The surface that this nanobody covered on its target, a response regulator from Balneolaceae, was a mostly helical patch with neighbouring loops, where greasy and charged side chains lay close together.

The target: MSAQAKKILLVEDEEMTARLIIYRLKSLGYEAFHSKDGVNGLKKIRELQPDLVVLDVMLPGKSGFEILQELQEDDFIDERSIKVIMLSNKKRVEDVSRGFNLGAMEYVPKPFKMDEFLLRLNRVLNQ

The starting nanobody: EVQLVESGGGLVQAGGSLRLSCVASGITVEDNFLAWYRQPPGNERDWVATIGGDFLEYADSVKGRFTVSRDNAKNTLYLQMNSLEPEDTATYYCWDWDDQIWGQGTLVTVSS

The predicted pose of the binder on its target:
Amino acid sequence: MSAQAKKILLVEDEEMTARLIIYRLKSLGYEAFHSKDGVNGLKKIRELQPDLVVLDVMLPGKSGFEILQELQEDDFIDERSIKVIMLSNKKRVEDVSRGFNLGAMEYVPKPFKMDEFLLRLNRVLNQ
Amino acid sequence: EVQLVESGGGLVQAGGSLRLSCVASGITVEDNFLAWYRQPPGNERDWVATIGGDFLEYADSVKGRFTVSRDNAKNTLYLQMNSLEPEDTATYYCWDWDDQIWGQGTLVTVSS
Repeated sequence: MSAQAKKILLVEDEEMTARLIIYRLKSLGYEAFHSKDGVNGLKKIRELQPDLVVLDVMLPGKSGFEILQELQEDDFIDERSIKVIMLSNKKRVEDVSRGFNLGAMEYVPKPFKMDEFLLRLNRVLNQ
Repeated sequence: EVQLVESGGGLVQAGGSLRLSCVASGITVEDNFLAWYRQPPGNERDWVATIGGDFLEYADSVKGRFTVSRDNAKNTLYLQMNSLEPEDTATYYCWDWDDQIWGQGTLVTVSS
């Protein structure tokens, strides 16, 4: 098995939620990175090319949907096999469907239990 | 069925100390991310500190004066407050991040 840690980027503007997710990801051995807004988040996705992105929908600058739409337009996600989990308080069927149509592999509603979130993240990474 | 019950508030002179307790039921303090917040009279709730596993962080305004700890056997979260100032006057709340549950609060008044 590879000794290389998986790289996970979290794009989340709520400070405490972000700190707690990053803490748990690092404690599980992941290389974890964080952006507070959609513009910097998009830039980091392109620069870092993480193995997985946890992407909030409601962000300052660009929304999570706008980020995914831009990345889908040039096949960035598919060409690099980057995995995407949406993290959002938007729970309507339309919003969830939109996330999956834009390439998300999982959609986690807020509020969430940390252990349940981590189980879903692990499942996505091992596909 | 998660409940958080704060206690230990009261009147104290500036420079004094108090220890607040938050007794939890329905969760374990060992397994959850728990926080202290405070609400000064007429103001919004302000974050004070968060603890969970090895995670422990404090707001700048309380670093060096306040200490958070847990007693897993009593399922209790503590806030030790030293070198209290009148600006520390507030209702102090325990918060369970995982379940999004607040306690009822305990009032701390620091007099000159």

Residues are numbered sequentially along each chain, without an antibody numbering scheme. The target's helices supplied M16, T17, R19, L20, Y23, R24 and M114, and its loops supplied E14, P111, F112 and K113. Every structure and outcome here is a computed prediction, untested at the bench. Each design was made from the running best and compared with it.

The first design, W95R, changed a CDR3 tryptophan that had no steady target contact. Recognition of the target was predicted to deteriorate. No reliable pose emerged, so contacts could not explain the loss.

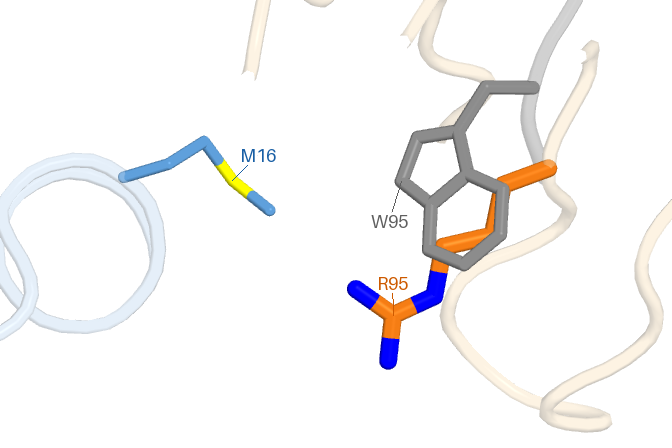
W95R near target M16, with the old side chain gray, the new one orange and the target blue. Each close-up shows one of several predicted models, with close polar atoms joined by dashes; a bond that most other predictions lack is treated as absent in the text.

In E57N+W97F, the binder gave up a CDR2 salt bridge to target R19 and a CDR3 tryptophan resting on T17, L20, F112 and M114. Given both mutations, it was expected to bind far worse. Its placement became uncertain, and neither mutation could be blamed alone.

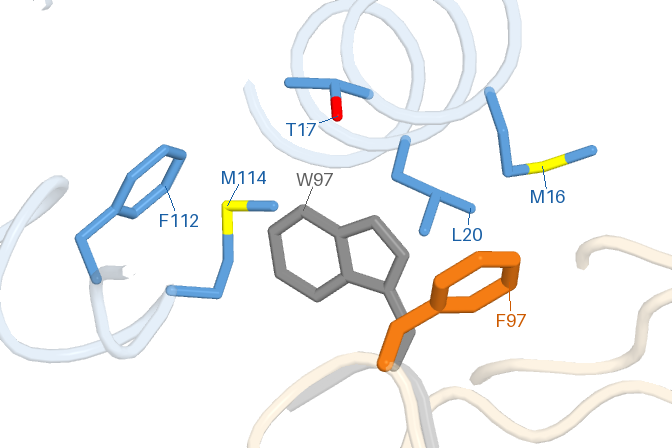
W97F, laid onto the earlier pose, with target M16, T17, L20, F112 and M114.

F33Y added a hydroxyl to a CDR1 ring lying against target L20, Y23 and R24. The short version: worse predicted binding. The tyrosine kept those neighbours, but others shifted. Binder D98 paired with R24, while F55 and W97 picked up M16. F55 lost L20, and W97 lost F112 and M114, which may have been the greater cost.

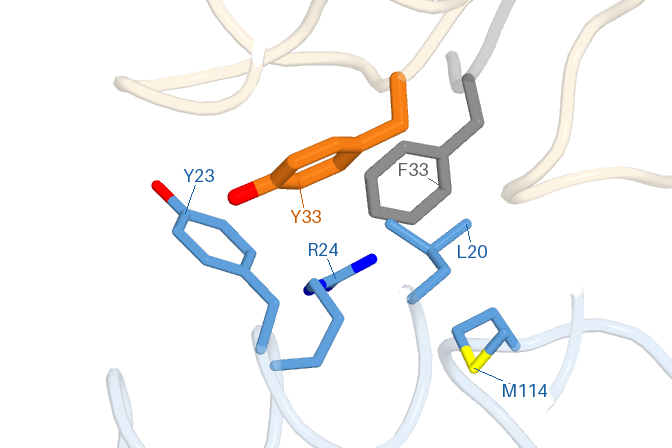
F33Y with target L20, Y23, R24 and M114.

D54I replaced a CDR2 aspartate that had a backbone hydrogen bond to target Y23. The modelled complex was likely far looser than with the running best, and had no dependable pose. A branched, greasy residue may have suited this loop poorly.

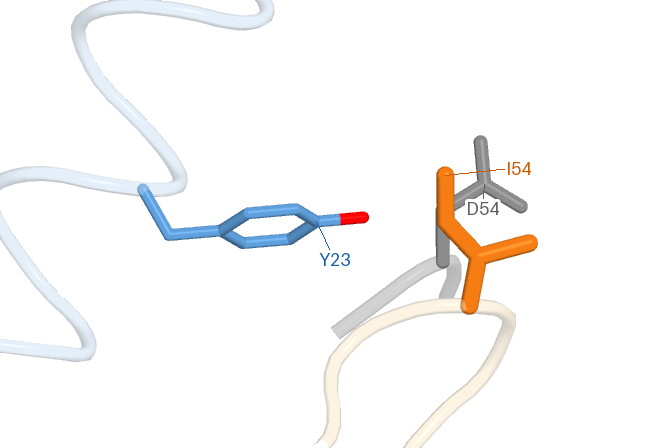
D54I beside target Y23.

F33L+D99N altered the ring on target L20, Y23 and R24, along with a CDR3 aspartate paired with K113. Predicted engagement of the target waned sharply. The nanobody found no convincing position, and the two effects could not be separated.

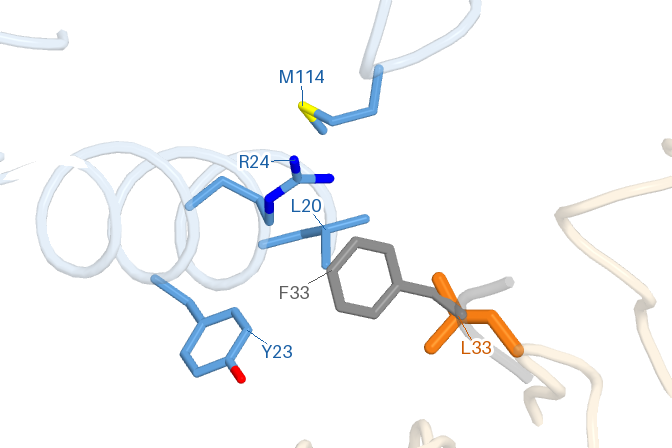
F33L with target L20, Y23, R24 and M114.

W97M put a flexible chain in place of the rings covering target T17, L20, F112 and M114. Recognition was expected to deteriorate badly. The pose was unresolved, but methionine is also greasy, so the tryptophan's breadth and rigidity probably mattered.

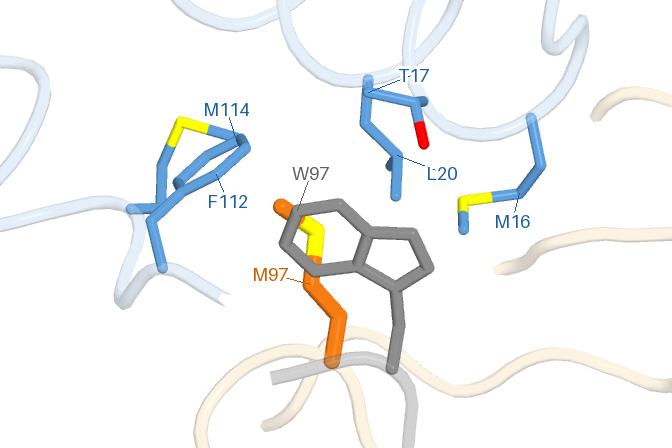
W97M with target M16, T17, L20, F112 and M114.

E57K reversed the charge of the binder's partner for target R19. With this mutation, the nanobody was predicted to bind far worse. No trustworthy pose remained, plausibly because lysine would repel the arginine that glutamate had attracted.

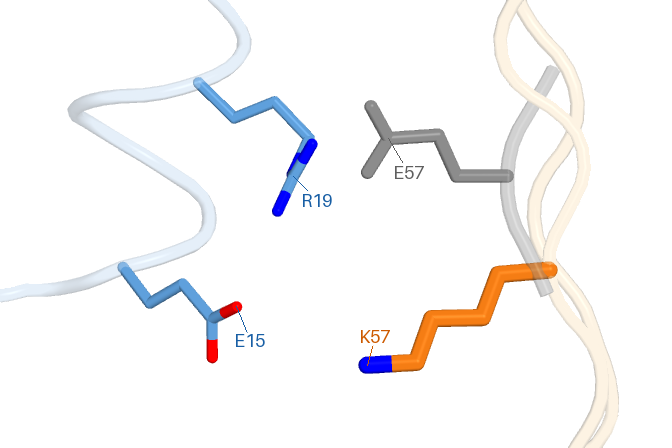
E57K near target E15 and R19.

F55Y+D99N changed a CDR2 ring touching target R19, L20 and Y23, and the aspartate paired with K113. In brief, computed binding was better, and this became the running best. Y55 kept L20 and Y23 but left R19, and N99 had no lasting contact. Binder W47 reached R19, W95 settled on M16, F33 left Y23, and D54 traded its backbone hydrogen bond to Y23 for a different one. This resettling may have helped, though neither mutation could claim the credit alone.

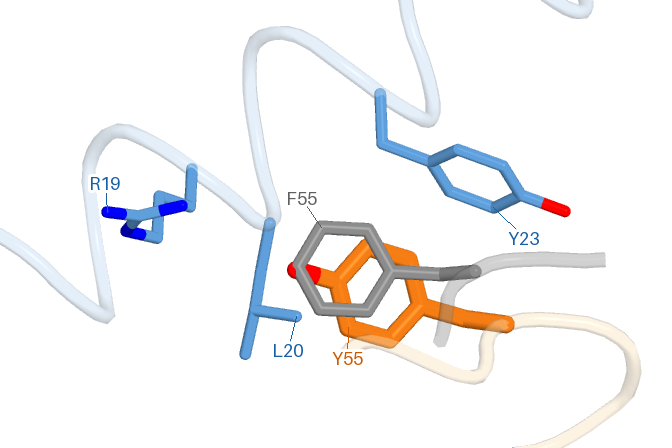
F55Y with target R19, L20 and Y23.

D98Y replaced the CDR3 aspartate that now held a salt bridge to target K113. The complex was predicted to be tighter than with the running best, and the mutation was carried forward. Y98 lay against P111, F112 and K113. A broad ring on proline, phenylalanine and lysine's greasy stem apparently offered more than the charge pair had.

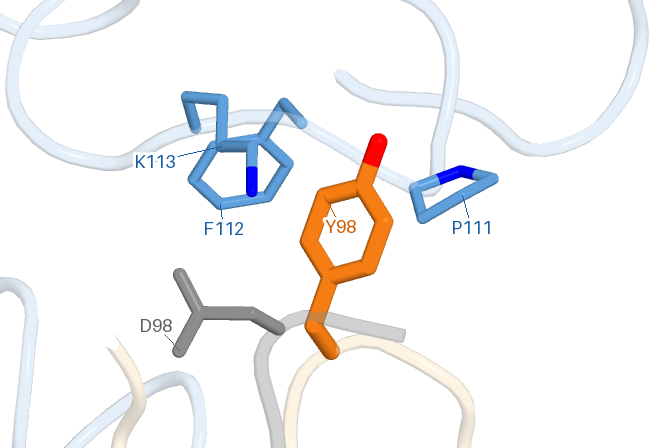
D98Y with target P111, F112 and K113.

W95R was tried again, with the tryptophan now resting on target M16. Modelled engagement fell steeply. The arginine formed a salt bridge with E14 and binder A35 met M16, but W47 and T50 both lost M16. The new charge pair seemed poor compensation for disturbing the packing around that methionine.

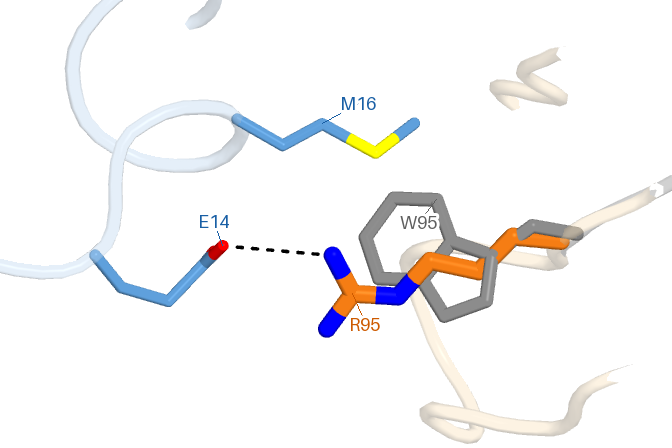
W95R with target E14 and M16.

D54I+Y98S removed the aspartate hydrogen-bonded to target Y23 and the ring on P111, F112 and K113. Recognition was predicted to suffer greatly. Both new residues only grazed their old partners, so either could have contributed.

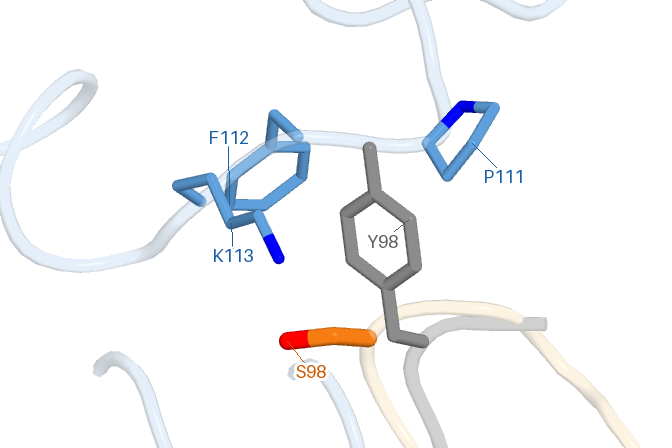
Y98S with target P111, F112 and K113.

Y98N changed only the tyrosine on target P111, F112 and K113. With asparagine there, the nanobody was expected to bind far worse. N98 merely brushed P111, suggesting that a small polar side chain could not cover this loop.

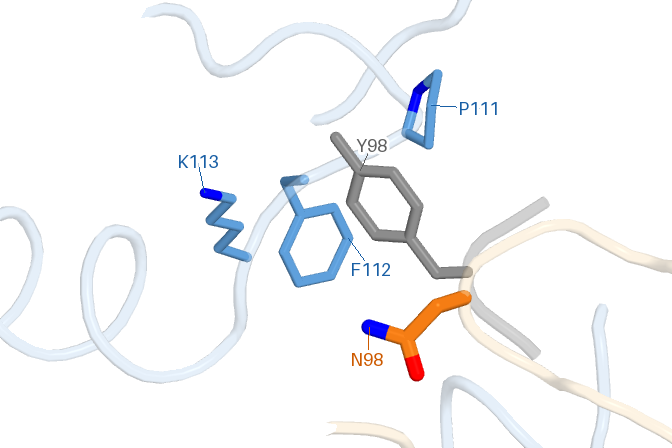
Y98N with target P111, F112 and K113.

W97Q replaced a tryptophan that by now touched target M16, T17, L20, F112 and M114 and hydrogen-bonded to T17. The upshot was much worse predicted binding, with no credible pose. Glutamine can form hydrogen bonds but presumably could not fill this largely hydrophobic site.

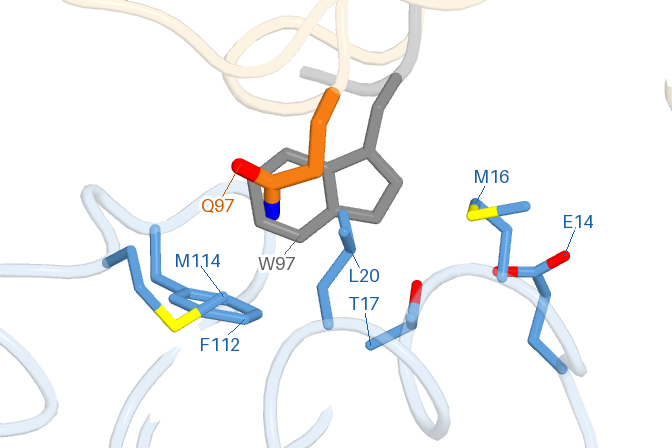
W97Q with target E14, M16, T17, L20, F112 and M114.

F33Y returned, this time with the phenylalanine touching only target L20. The modelled complex was likely tighter, and it became the running best. Y33 also sat on L20, so contacts did not explain the gain. The same mutation had hurt in the starting design, which suggests its value depended on the mutations made since.

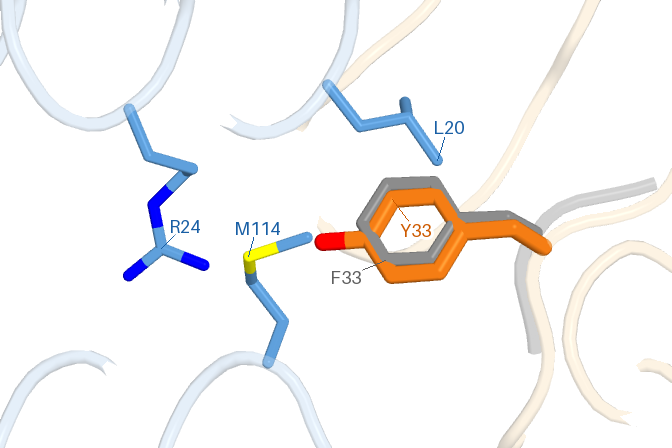
F33Y with target L20, R24 and M114.

D31S+Y33N changed two CDR1 residues, an aspartate with no steady target contact and the tyrosine on L20. Predicted engagement waned. S31 made no stable contact either, and N33 still reached L20. An amide may be a poorer partner for leucine than a ring, though D31S could have played a part.

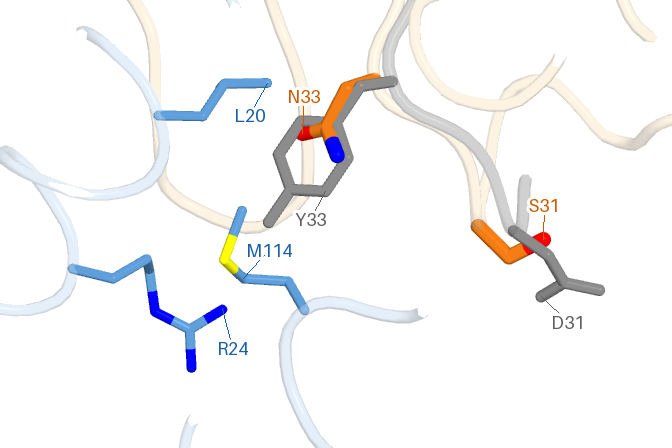
D31S+Y33N with target L20, R24 and M114.

Q100D altered a CDR3 glutamine that only skimmed target E14. Recognition was expected to continue about unaltered, so the running best stood. D100 had no persistent contact, as would fit a position at the fringe of the interface.

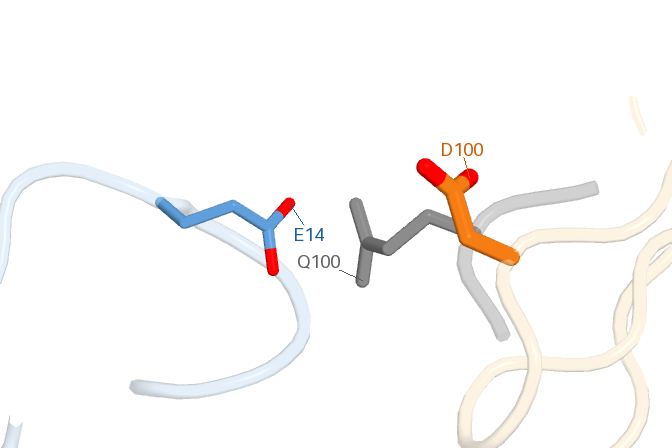
Q100D near target E14.

E57D shortened the binder's acid paired with target R19. Given this mutation, the nanobody was predicted to bind worse. The salt bridge survived, and binder D54 gained packing and a hydrogen bond with Y23. The contacts thus showed no obvious loss, although glutamate's longer reach may have allowed better geometry.

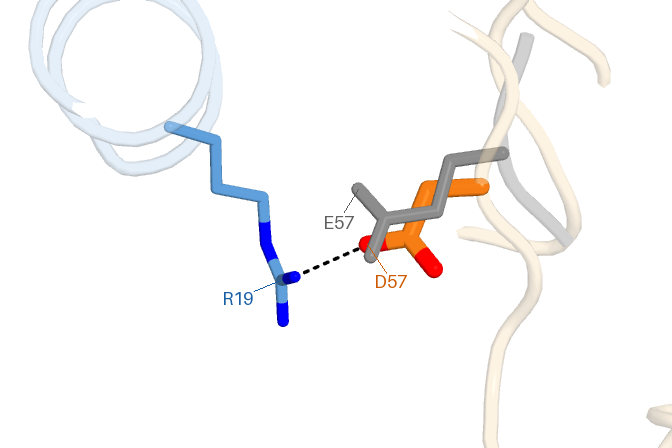
E57D with target R19.

W95R was then made with Y33 in place, again removing a ring from target M16. The short version: far worse computed binding. R95 paired with E14 and A35 touched M16, while W47 lost it. As before, the methionine appeared to prefer aromatic company.

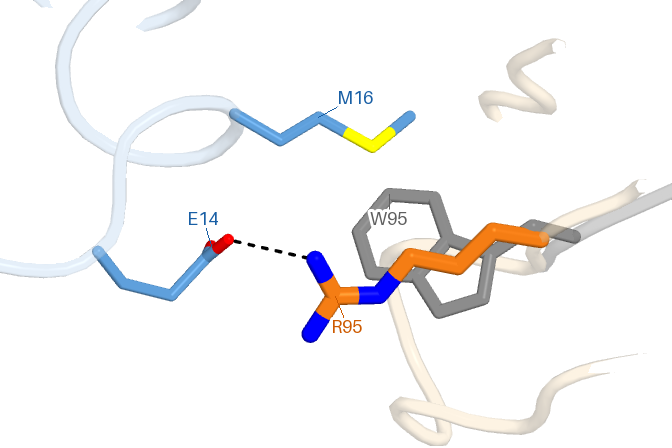
W95R with target E14 and M16.

E57D+Y58D combined a change to the partner of target R19 with one to a CDR2 tyrosine that had no regular target contact. The complex was expected to be looser than with the running best. D57 kept the salt bridge, D58 found no steady partner, and D54 gained a hydrogen bond to Y23. E57D had hurt alone, so it may account for the result.

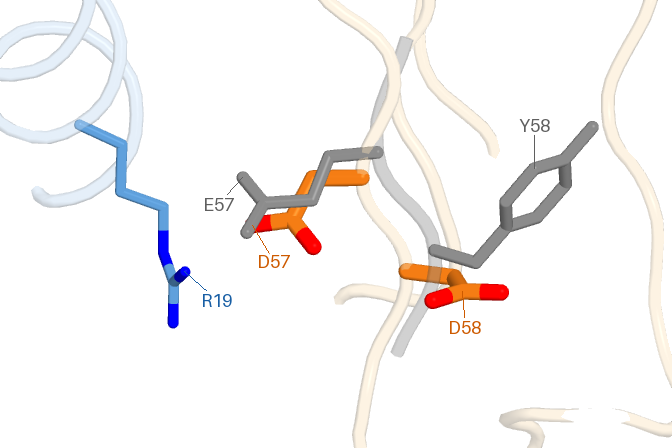
E57D+Y58D with target R19.

The best design overall was F33Y+F55Y+D98Y+D99N. It had a confidently modelled interface and was predicted to bind far better than the start.

Its sequence: EVQLVESGGGLVQAGGSLRLSCVASGITVEDNYLAWYRQPPGNERDWVATIGGDYLEYADSVKGRFTVSRDNAKNTLYLQMNSLEPEDTATYYCWDWYNQIWGQGTLVTVSS

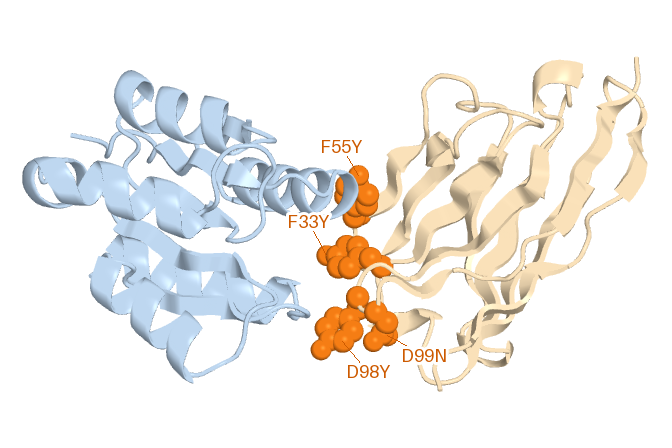
The final complex, with the target pale blue, the binder pale orange and the changed side chains as orange spheres.

On this target, the predictions favored aromatic coverage of the greasy patch. Binder W97 was central, spanning target M16, T17, L20, F112 and M114, and no replacement tried there held up. W95 joined framework residues W47 and T50 around M16. Tyrosines suited position 55 on L20 and Y23, position 98 on P111, F112 and K113, and, once the other mutations were present, position 33 on L20. Target R19 was best met by glutamate at 57, with both its negative charge and its length.

The predictions argued against smaller side chains at 97 or 98, arginine at 95, lysine or aspartate at 57, and isoleucine at 54, while position 100 tolerated aspartate. Salt bridges to target E14 or K113 were no substitute for a well-placed ring.